Reshaping a nanobody against a bacterial DNA methyltransferase

The target was a DNA methyltransferase from the Terrabacteria group, possibly just one domain of the protein. The site was a patch of helices and loops, with aromatic and small hydrophobic side chains lying among charged ones. The binder was a nanobody of 122 residues.

Target sequence: MDRALAARMLEVVQDIPPGRVATYGDVAARAGSASPRFAGWVLAHLSDETTPWHRVIRADGRLVAALREEQSRRLRTEGVPVDDGRVDLAHYRLRE

Starting nanobody: QVQLQESGGGLVQAGGSLRLSCAAAGRTSGILVMGWFRQAPGKEREFVGTMLLDNDFTYYADSVKGRFIISRDNAKNTVYLQMNSLKPEDTAVYYCAAREGIISAVKPKIYWGQGTQVTVSS

Folding the sequences together gives this model.
Amino acid sequence: MDRALAARMLEVVQDIPPGRVATYGDVAARAGSASPRFAGWVLAHLSDETTPWHRVIRADGRLVAALREEQSRRLRTEGVPVDDGRVDLAHYRLRE
Amino acid sequence: QVQLQESGGGLVQAGGSLRLSCAAAGRTSGILVMGWFRQAPGKEREFVGTMLLDNDFTYYADSVKGRFIISRDNAKNTVYLQMNSLKPEDTAVYYCAAREGIISAVKPKIYWGQGTQVTVSS
Repeated sequence: MDRALAARMLEVVQDIPPGRVATYGDVAARAGSASPRFAGWVLAHLSDETTPWHRVIRADGRLVAALREEQSRRLRTEGVPVDDGRVDLAHYRLRE
Repeated sequence: QVQLQESGGGLVQAGGSLRLSCAAAGRTSGILVMGWFRQAPGKEREFVGTMLLDNDFTYYADSVKGRFIISRDNAKNTVYLQMNSLKPEDTAVYYCAAREGIISAVKPKIYWGQGTQVTVSS
């Protein structure tokens, strides 16, 4: 496992402010990686209690099915609406 | 509330191949990760590989990387372990595992199968 890349991905996620979201592709790109799938793995396995993993969503705006209930709850608490498991990326996606 | 059933174990000659299956039943909608562990006699259970079910990303232990492949059939809630180029040191009881949720302050729930024996003869 590329531990330096995983650490950079976790740092990118930590910097997402409440009220905003990023895609797995955004996390990968900001960490210097072409692998959104690895970013998903990193969040699933290496997140801790301080990691705002709920602010990372799929490129189509949908939440991960297995996480949908908890992720929706956390996002709504931060003022990000979730409609039928989808976030409006045009409105809430983290800008450069 | 999740039951896992492994199958496909058996006796195989060194250099051969075997495919294990793990069928998940029950309340499977919260399962985020499925994977494989193994335990040889007198040894601790060791990690073999995992798959993140959302995007099919796989990660393997170094001892099996390049020889073992995890795949799945989404329609059947079944994960497979294709074991190629088998060696006598791969002899073990193979366990399927499933994990709910992401790691947080609350411990993730992990479910284990009963295990299936794989024996690799020289």

All structures here were predicted, and every change in binding came from a computational model judging those structures, not from measurement. Residues are numbered sequentially along each chain, without an antibody numbering scheme.

At the start, the nanobody's CDR1 set Leu32 against the target's Ala44, Ala66 and Leu67, and Val33 against His45. CDR2 covered the target's Arg37, Phe38, Gly40 and Trp41, and its Asp54 formed a salt bridge with Arg58. From CDR3, Ile102 reached the target's Leu43, Ala44, Trp53 and Leu67. Each mutant was built on and compared with the template, meaning the best design up to that point. Substitutions always refer to the nanobody.

The Leu52→Phe mutant was dropped, with far worse predicted binding. In CDR2, Leu52 had rested against the target's Gly40, whereas the phenylalanine version could not be placed reliably on the target. Glycine lets a neighbor come very close to the helix backbone, and there was probably too little room for a rigid ring.

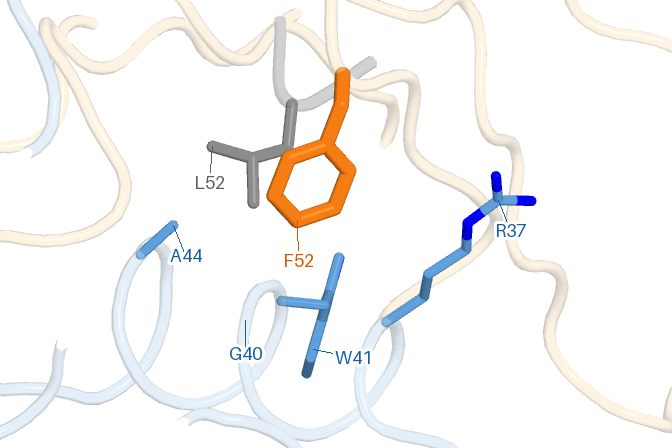
Leu52→Phe near the target's Arg37, Gly40, Trp41 and Ala44, with the old side chain in gray, the new one in orange and target residues in blue. Only one of the repeated predictions is pictured each time, with dashes for its possible hydrogen bonds; the description keeps to bonds found in a majority of the models.

The Gly30→Arg mutant gained predicted affinity and became the template. Gly30, in CDR1, had only grazed the target's Ala66, but arginine reached out to form a salt bridge with Glu69. A long, positive side chain apparently made use of a charge that glycine could not reach.

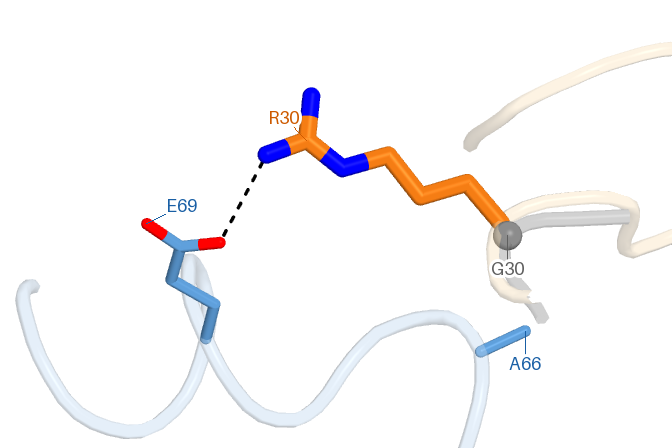
Gly30→Arg with the target's Ala66 and Glu69.

Phe57→Arg left the nanobody a much weaker binder in the model and was discarded. The CDR2 phenylalanine had lain against the target's Arg37, Phe38 and Trp41, and with arginine there no dependable complex emerged. The substitution likely gave up aromatic packing while bringing a positive charge close to Arg37.

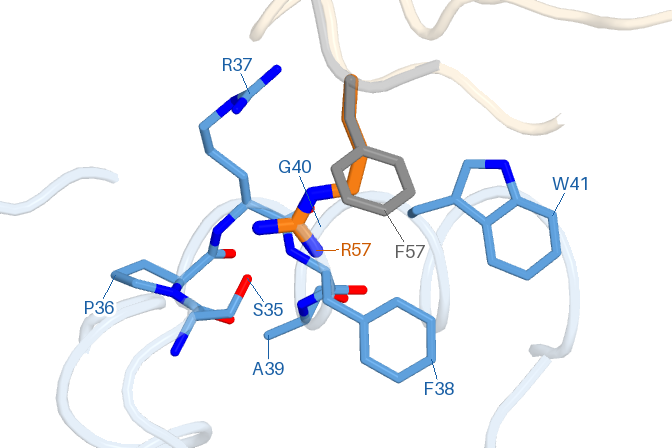
Phe57→Arg, overlaid on the template's pose, beside the target's stretch from Ser35 to Trp41.

With Val33→Ala, predicted binding improved, and the mutant took over as template. Valine in CDR1 had pressed against the target's His45, which alanine hardly reached. Elsewhere, the nanobody's Thr50 gained a hydrogen bond to His45, and both Leu52 and the framework residue Phe47 met the target's Trp41, although Asp56 lost a backbone hydrogen bond to Arg37. Trimming the side chain seems to have let the surrounding surface settle closer.

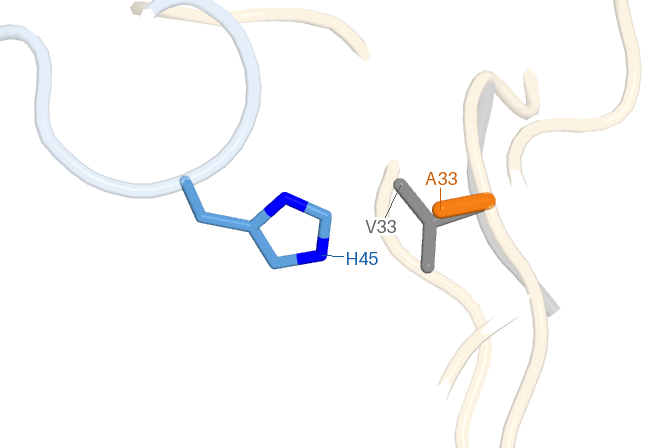
Val33→Ala next to the target's His45.

Ile31→Lys was predicted to be severely detrimental and was not kept. This CDR1 isoleucine had made only glancing contact with the target's Ala66, yet the mutant had no trustworthy binding mode. So small a contact does not explain the loss, though a long, charged side chain may have disturbed the loop.

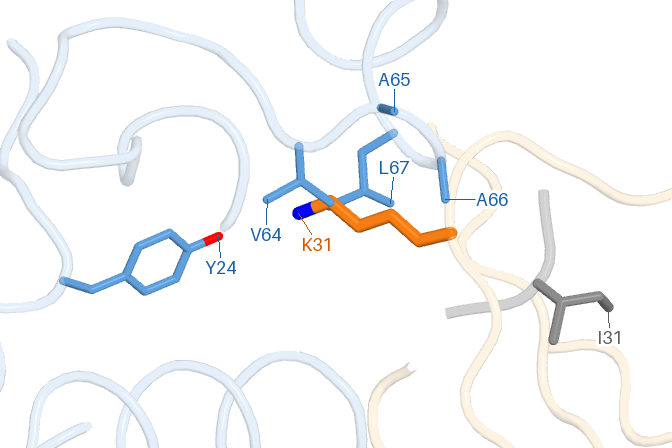
Ile31→Lys, superimposed on the template's pose, near the target's Tyr24 and Val64 through Leu67.

The Asp54→Glu + Ile102→Phe mutant was a keeper, predicted to bind better, and served as the next template. Glu54 preserved the salt bridge to the target's Arg58 and the contact with Val64. Phe102 stayed against the target's Trp53 but exchanged Leu43, Ala44 and Leu67 for Ser47 and Asp48, while the nanobody's Arg99 gained a hydrogen bond to the backbone of His45. An aromatic ring is a plausible partner for tryptophan, but neither substitution was tried alone, so the credit belongs to the pair.

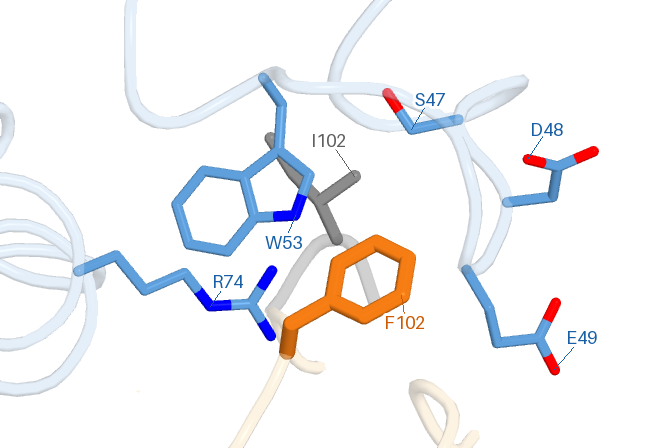
Ile102→Phe, with the earlier binder laid onto the new pose, among the target's Ser47, Asp48, Glu49, Trp53 and Arg74.

The Ile31→Thr + Ile103→Gln mutant gained affinity in the prediction, and both substitutions entered the template. Thr31 brushed the target's Ala66 just as isoleucine had. In CDR3, Gln103 kept a faint contact with the target's Glu70 and added another with Arg74. These contacts say little about the gain. Perhaps polar side chains suited the exposed rim better, with threonine retaining the branched shape that lysine had lacked.

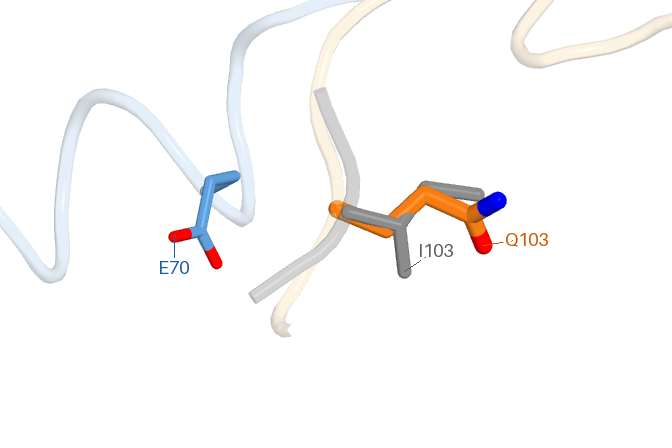
Ile103→Gln beside the target's Glu70.

Arg30→Tyr + Ser104→Trp made for a weaker predicted binder, so the template stood. Tyr30 replaced the salt bridge to the target's Glu69 with a hydrogen bond. In CDR3, Ser104 had scarcely met the target's Glu70, and Trp104 formed a hydrogen bond with it involving the backbone. Losing the charge pair is a reasonable suspect, though the bulky tryptophan may have contributed.

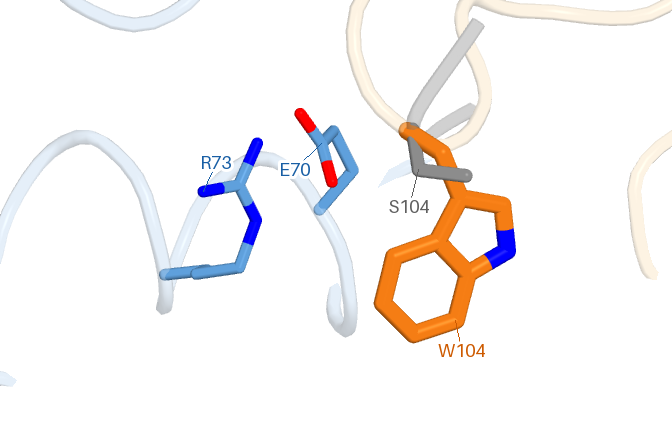
Ser104→Trp with the target's Glu70 and Arg73.

For Leu52→Thr + Gln103→Tyr, computed binding worsened sharply, and the pair was set aside. Leu52 had been nestled against the target's Gly40 and Trp41, with Gln103 on the fringe near Glu70 and Arg74. The model found no convincing arrangement for the mutant. A shorter, polar threonine could have left the hydrophobic contact unfilled, but the tyrosine cannot be cleared of blame.

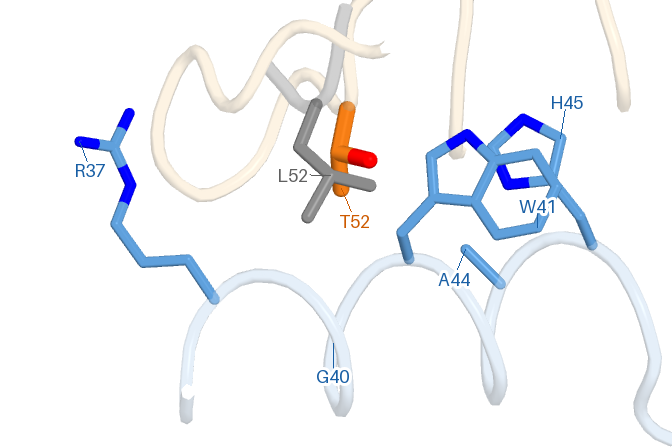
Leu52→Thr near the target's Arg37, Gly40, Trp41, Ala44 and His45.

As far as predicted binding went, Ser29→Gly + Arg99→Lys was about neutral, and the template was unchanged. Position 29 in CDR1 skimmed the target's Ala66 with either residue. In CDR3, Lys99 maintained arginine's contact with the target's His45 and also met Ala44. One long, positive side chain appeared able to stand in for the other.

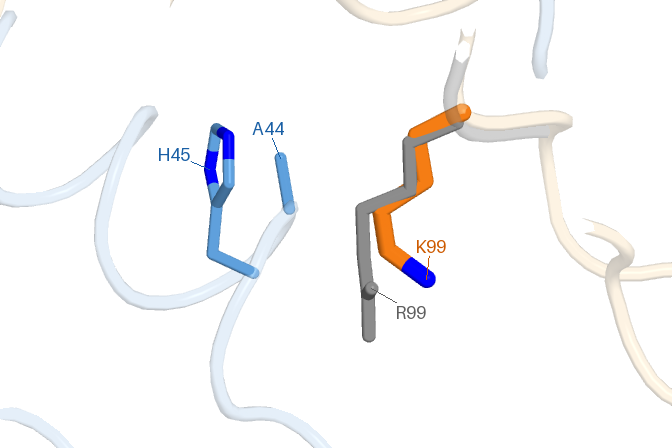
Arg99→Lys against the target's Ala44 and His45.

The Leu32→Asp mutant was rejected, as it was expected to bind far worse. Leucine had occupied a hydrophobic patch formed by the target's Ala44, Ala66 and Leu67, and with aspartate the complex became uncertain. Burying a carboxylate there would presumably strip away its water without supplying a charged partner.

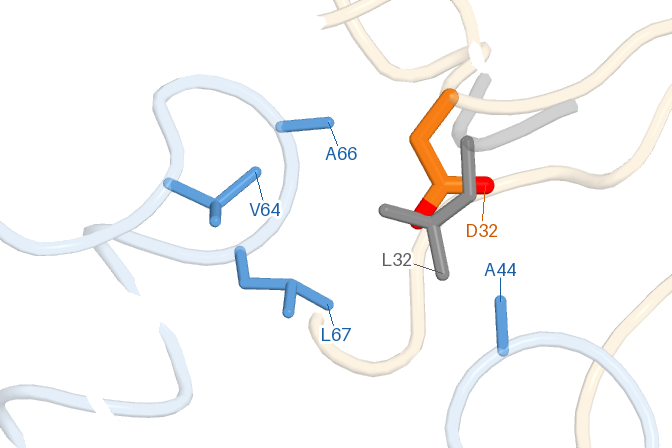
Leu32→Asp, laid onto the template's pose, with the target's Ala44, Val64, Ala66 and Leu67.

The Glu54→Gly + Phe102→Leu mutant lost a great deal of predicted affinity and went no further. Glu54 had engaged the target's Arg58 and Val64, and Phe102 its Ser47, Asp48 and Trp53. With both replaced, no credible docking remained. Earlier templates had managed with an aliphatic isoleucine at 102, which points tentatively to the missing acid at 54, though the two effects were not separated.

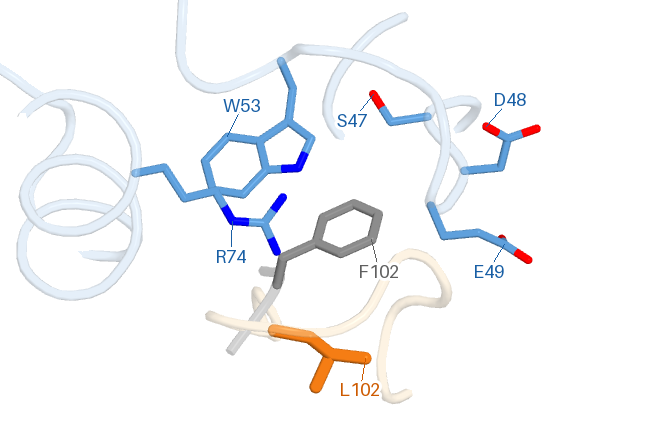
Phe102→Leu, placed on the template's pose, among the target's Ser47, Asp48, Glu49, Trp53 and Arg74.

Tyr59→Arg + Ser104→Asp left a far weaker binder by the model's estimate and was abandoned. Tyr59, in CDR2, had contacted the target's Met1, Phe38 and Trp41 and hydrogen-bonded to the backbone of Asp2. Arginine retained only Phe38 and Trp41. Asp104 made a backbone hydrogen bond with the target's Arg74 but brought its negative charge close to Glu70. The lost hold on the target's N-terminus, the repulsion, or both could account for the decline.

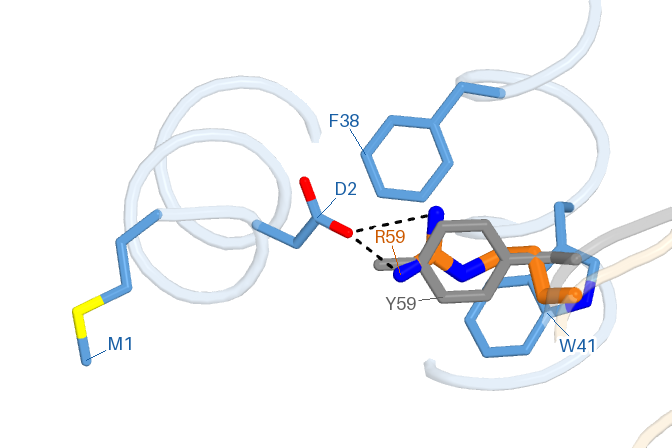
Tyr59→Arg with the target's Met1, Asp2, Phe38 and Trp41.

With Arg30→Lys + Leu32→Val, predicted binding roughly held, and the template stayed in place. Lys30 kept the salt bridge to the target's Glu69. The shorter Val32 still reached the target's Leu67, though no longer Ala44 or Ala66. Preserving positive charge at one position and hydrophobic character at the other seemed to be enough.

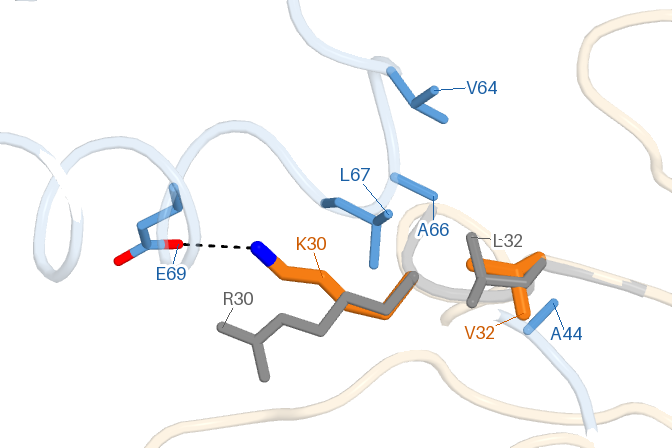
Arg30→Lys + Leu32→Val beside the target's Ala44, Val64, Ala66, Leu67 and Glu69.

Phe57→Tyr was essentially neutral for computed binding and was not adopted. Tyrosine lay against the same target residues as phenylalanine: Arg37, Phe38 and Trp41. Set beside the arginine mutant, this suggested that the ring was what mattered, with the hydroxyl tolerated but adding little.

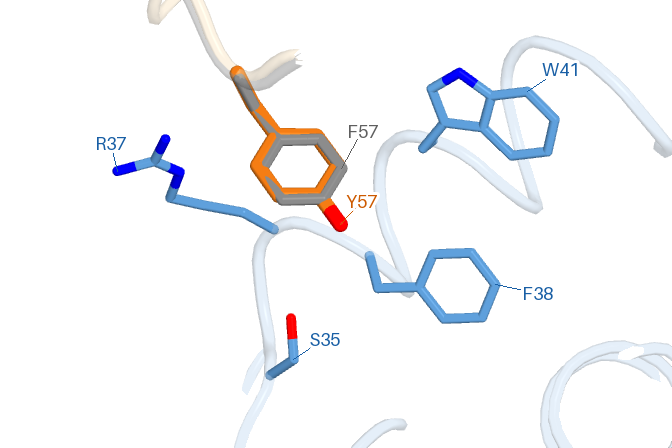
Phe57→Tyr near the target's Ser35, Arg37, Phe38 and Trp41.

The Ala33→Asp + Phe57→Asp mutant was dropped, with much poorer predicted binding. Ala33 had sat just within reach of the target's His45 and Phe57 against Arg37, Phe38 and Trp41, but the mutant's position on the target was left unresolved. Any attraction between Asp57 and Arg37 did not rescue it. Removing the ring could have done the damage, as could putting a charge where a small side chain had been favored.

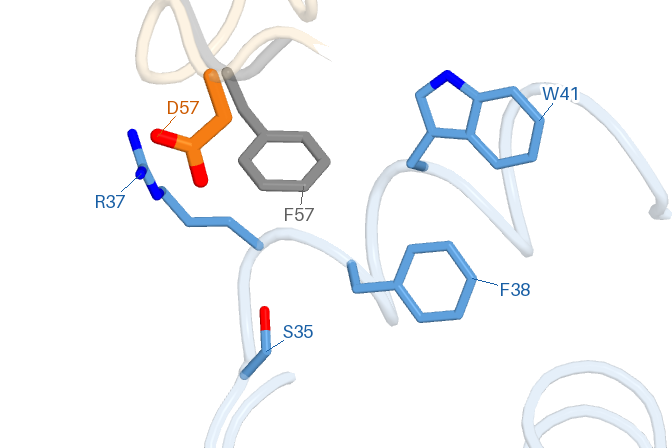
Phe57→Asp, overlaid on the template's pose, with the target's Ser35, Arg37, Phe38 and Trp41.

The Ser104→Gln mutant kept about the same predicted affinity and did not replace the template. Serine's marginal contact with the target's Glu70 became a hydrogen bond involving the backbone. At the edge of an interface, such a bond may merely replace one to water.

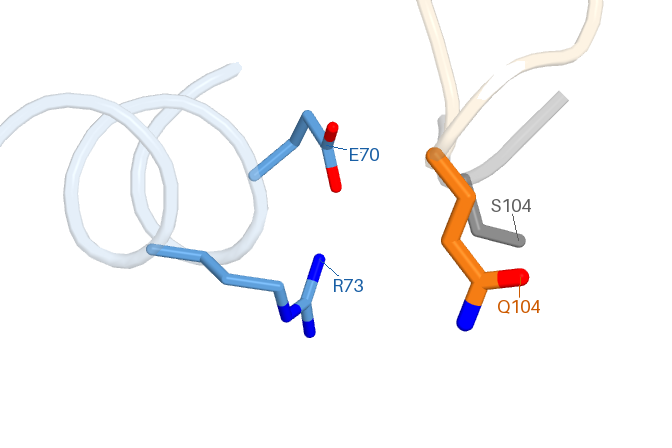
Ser104→Gln beside the target's Glu70 and Arg73.

Ser104→His left an about equally good binder in the model and was not carried forward. Where serine had grazed the target's Glu70, histidine leaned against Arg73 and hydrogen-bonded to it. As with glutamine, an extra contact at this probably exposed position brought no clear return.

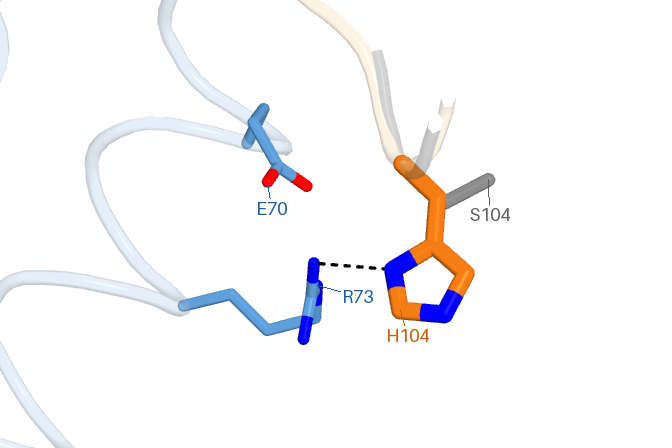
Ser104→His with the target's Glu70 and Arg73.

The best design overall carried Gly30→Arg + Ile31→Thr + Val33→Ala + Asp54→Glu + Ile102→Phe + Ile103→Gln. It was predicted to bind far better than the starting nanobody, and its interface was modelled with confidence.

Final nanobody: QVQLQESGGGLVQAGGSLRLSCAAAGRTSRTLAMGWFRQAPGKEREFVGTMLLENDFTYYADSVKGRFIISRDNAKNTVYLQMNSLKPEDTAVYYCAAREGFQSAVKPKIYWGQGTQVTVSS

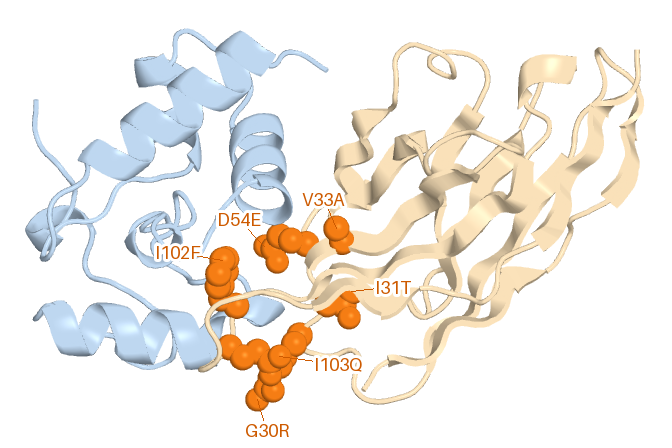
The whole final complex, with the target in pale blue, the nanobody in pale orange and the side chains that differ from the start as orange spheres.

For this target, the predictions favored a hydrophobic and aromatic center around its Phe38, Gly40 and Trp41. On the nanobody, that meant phenylalanine or tyrosine at 57, leucine at 52 and Phe47 from the framework, with Tyr59 extending to the target's N-terminus. A small alanine at 33 appeared to help Thr50 reach the target's His45, which arginine or lysine at 99 also contacted. Position 32 suited leucine or valine against the target's Leu67, and the best design placed Phe102 against its Trp53.

Around that center, the predictions favored complementary charges: arginine or lysine at the nanobody's position 30 for the target's Glu69, and an acid at 54 for its Arg58. At the rim, Thr31 and Gln103 helped as a pair, while serine, glutamine and histidine served about equally at 104. The clearest things to avoid were aspartate at 32, arginine at 57, lysine at 31 and phenylalanine at 52. Paired substitutions gave less certain warnings against removing the acid at 54, replacing Tyr59, or placing a negative charge at 33, at 57 or beside the target's Glu70.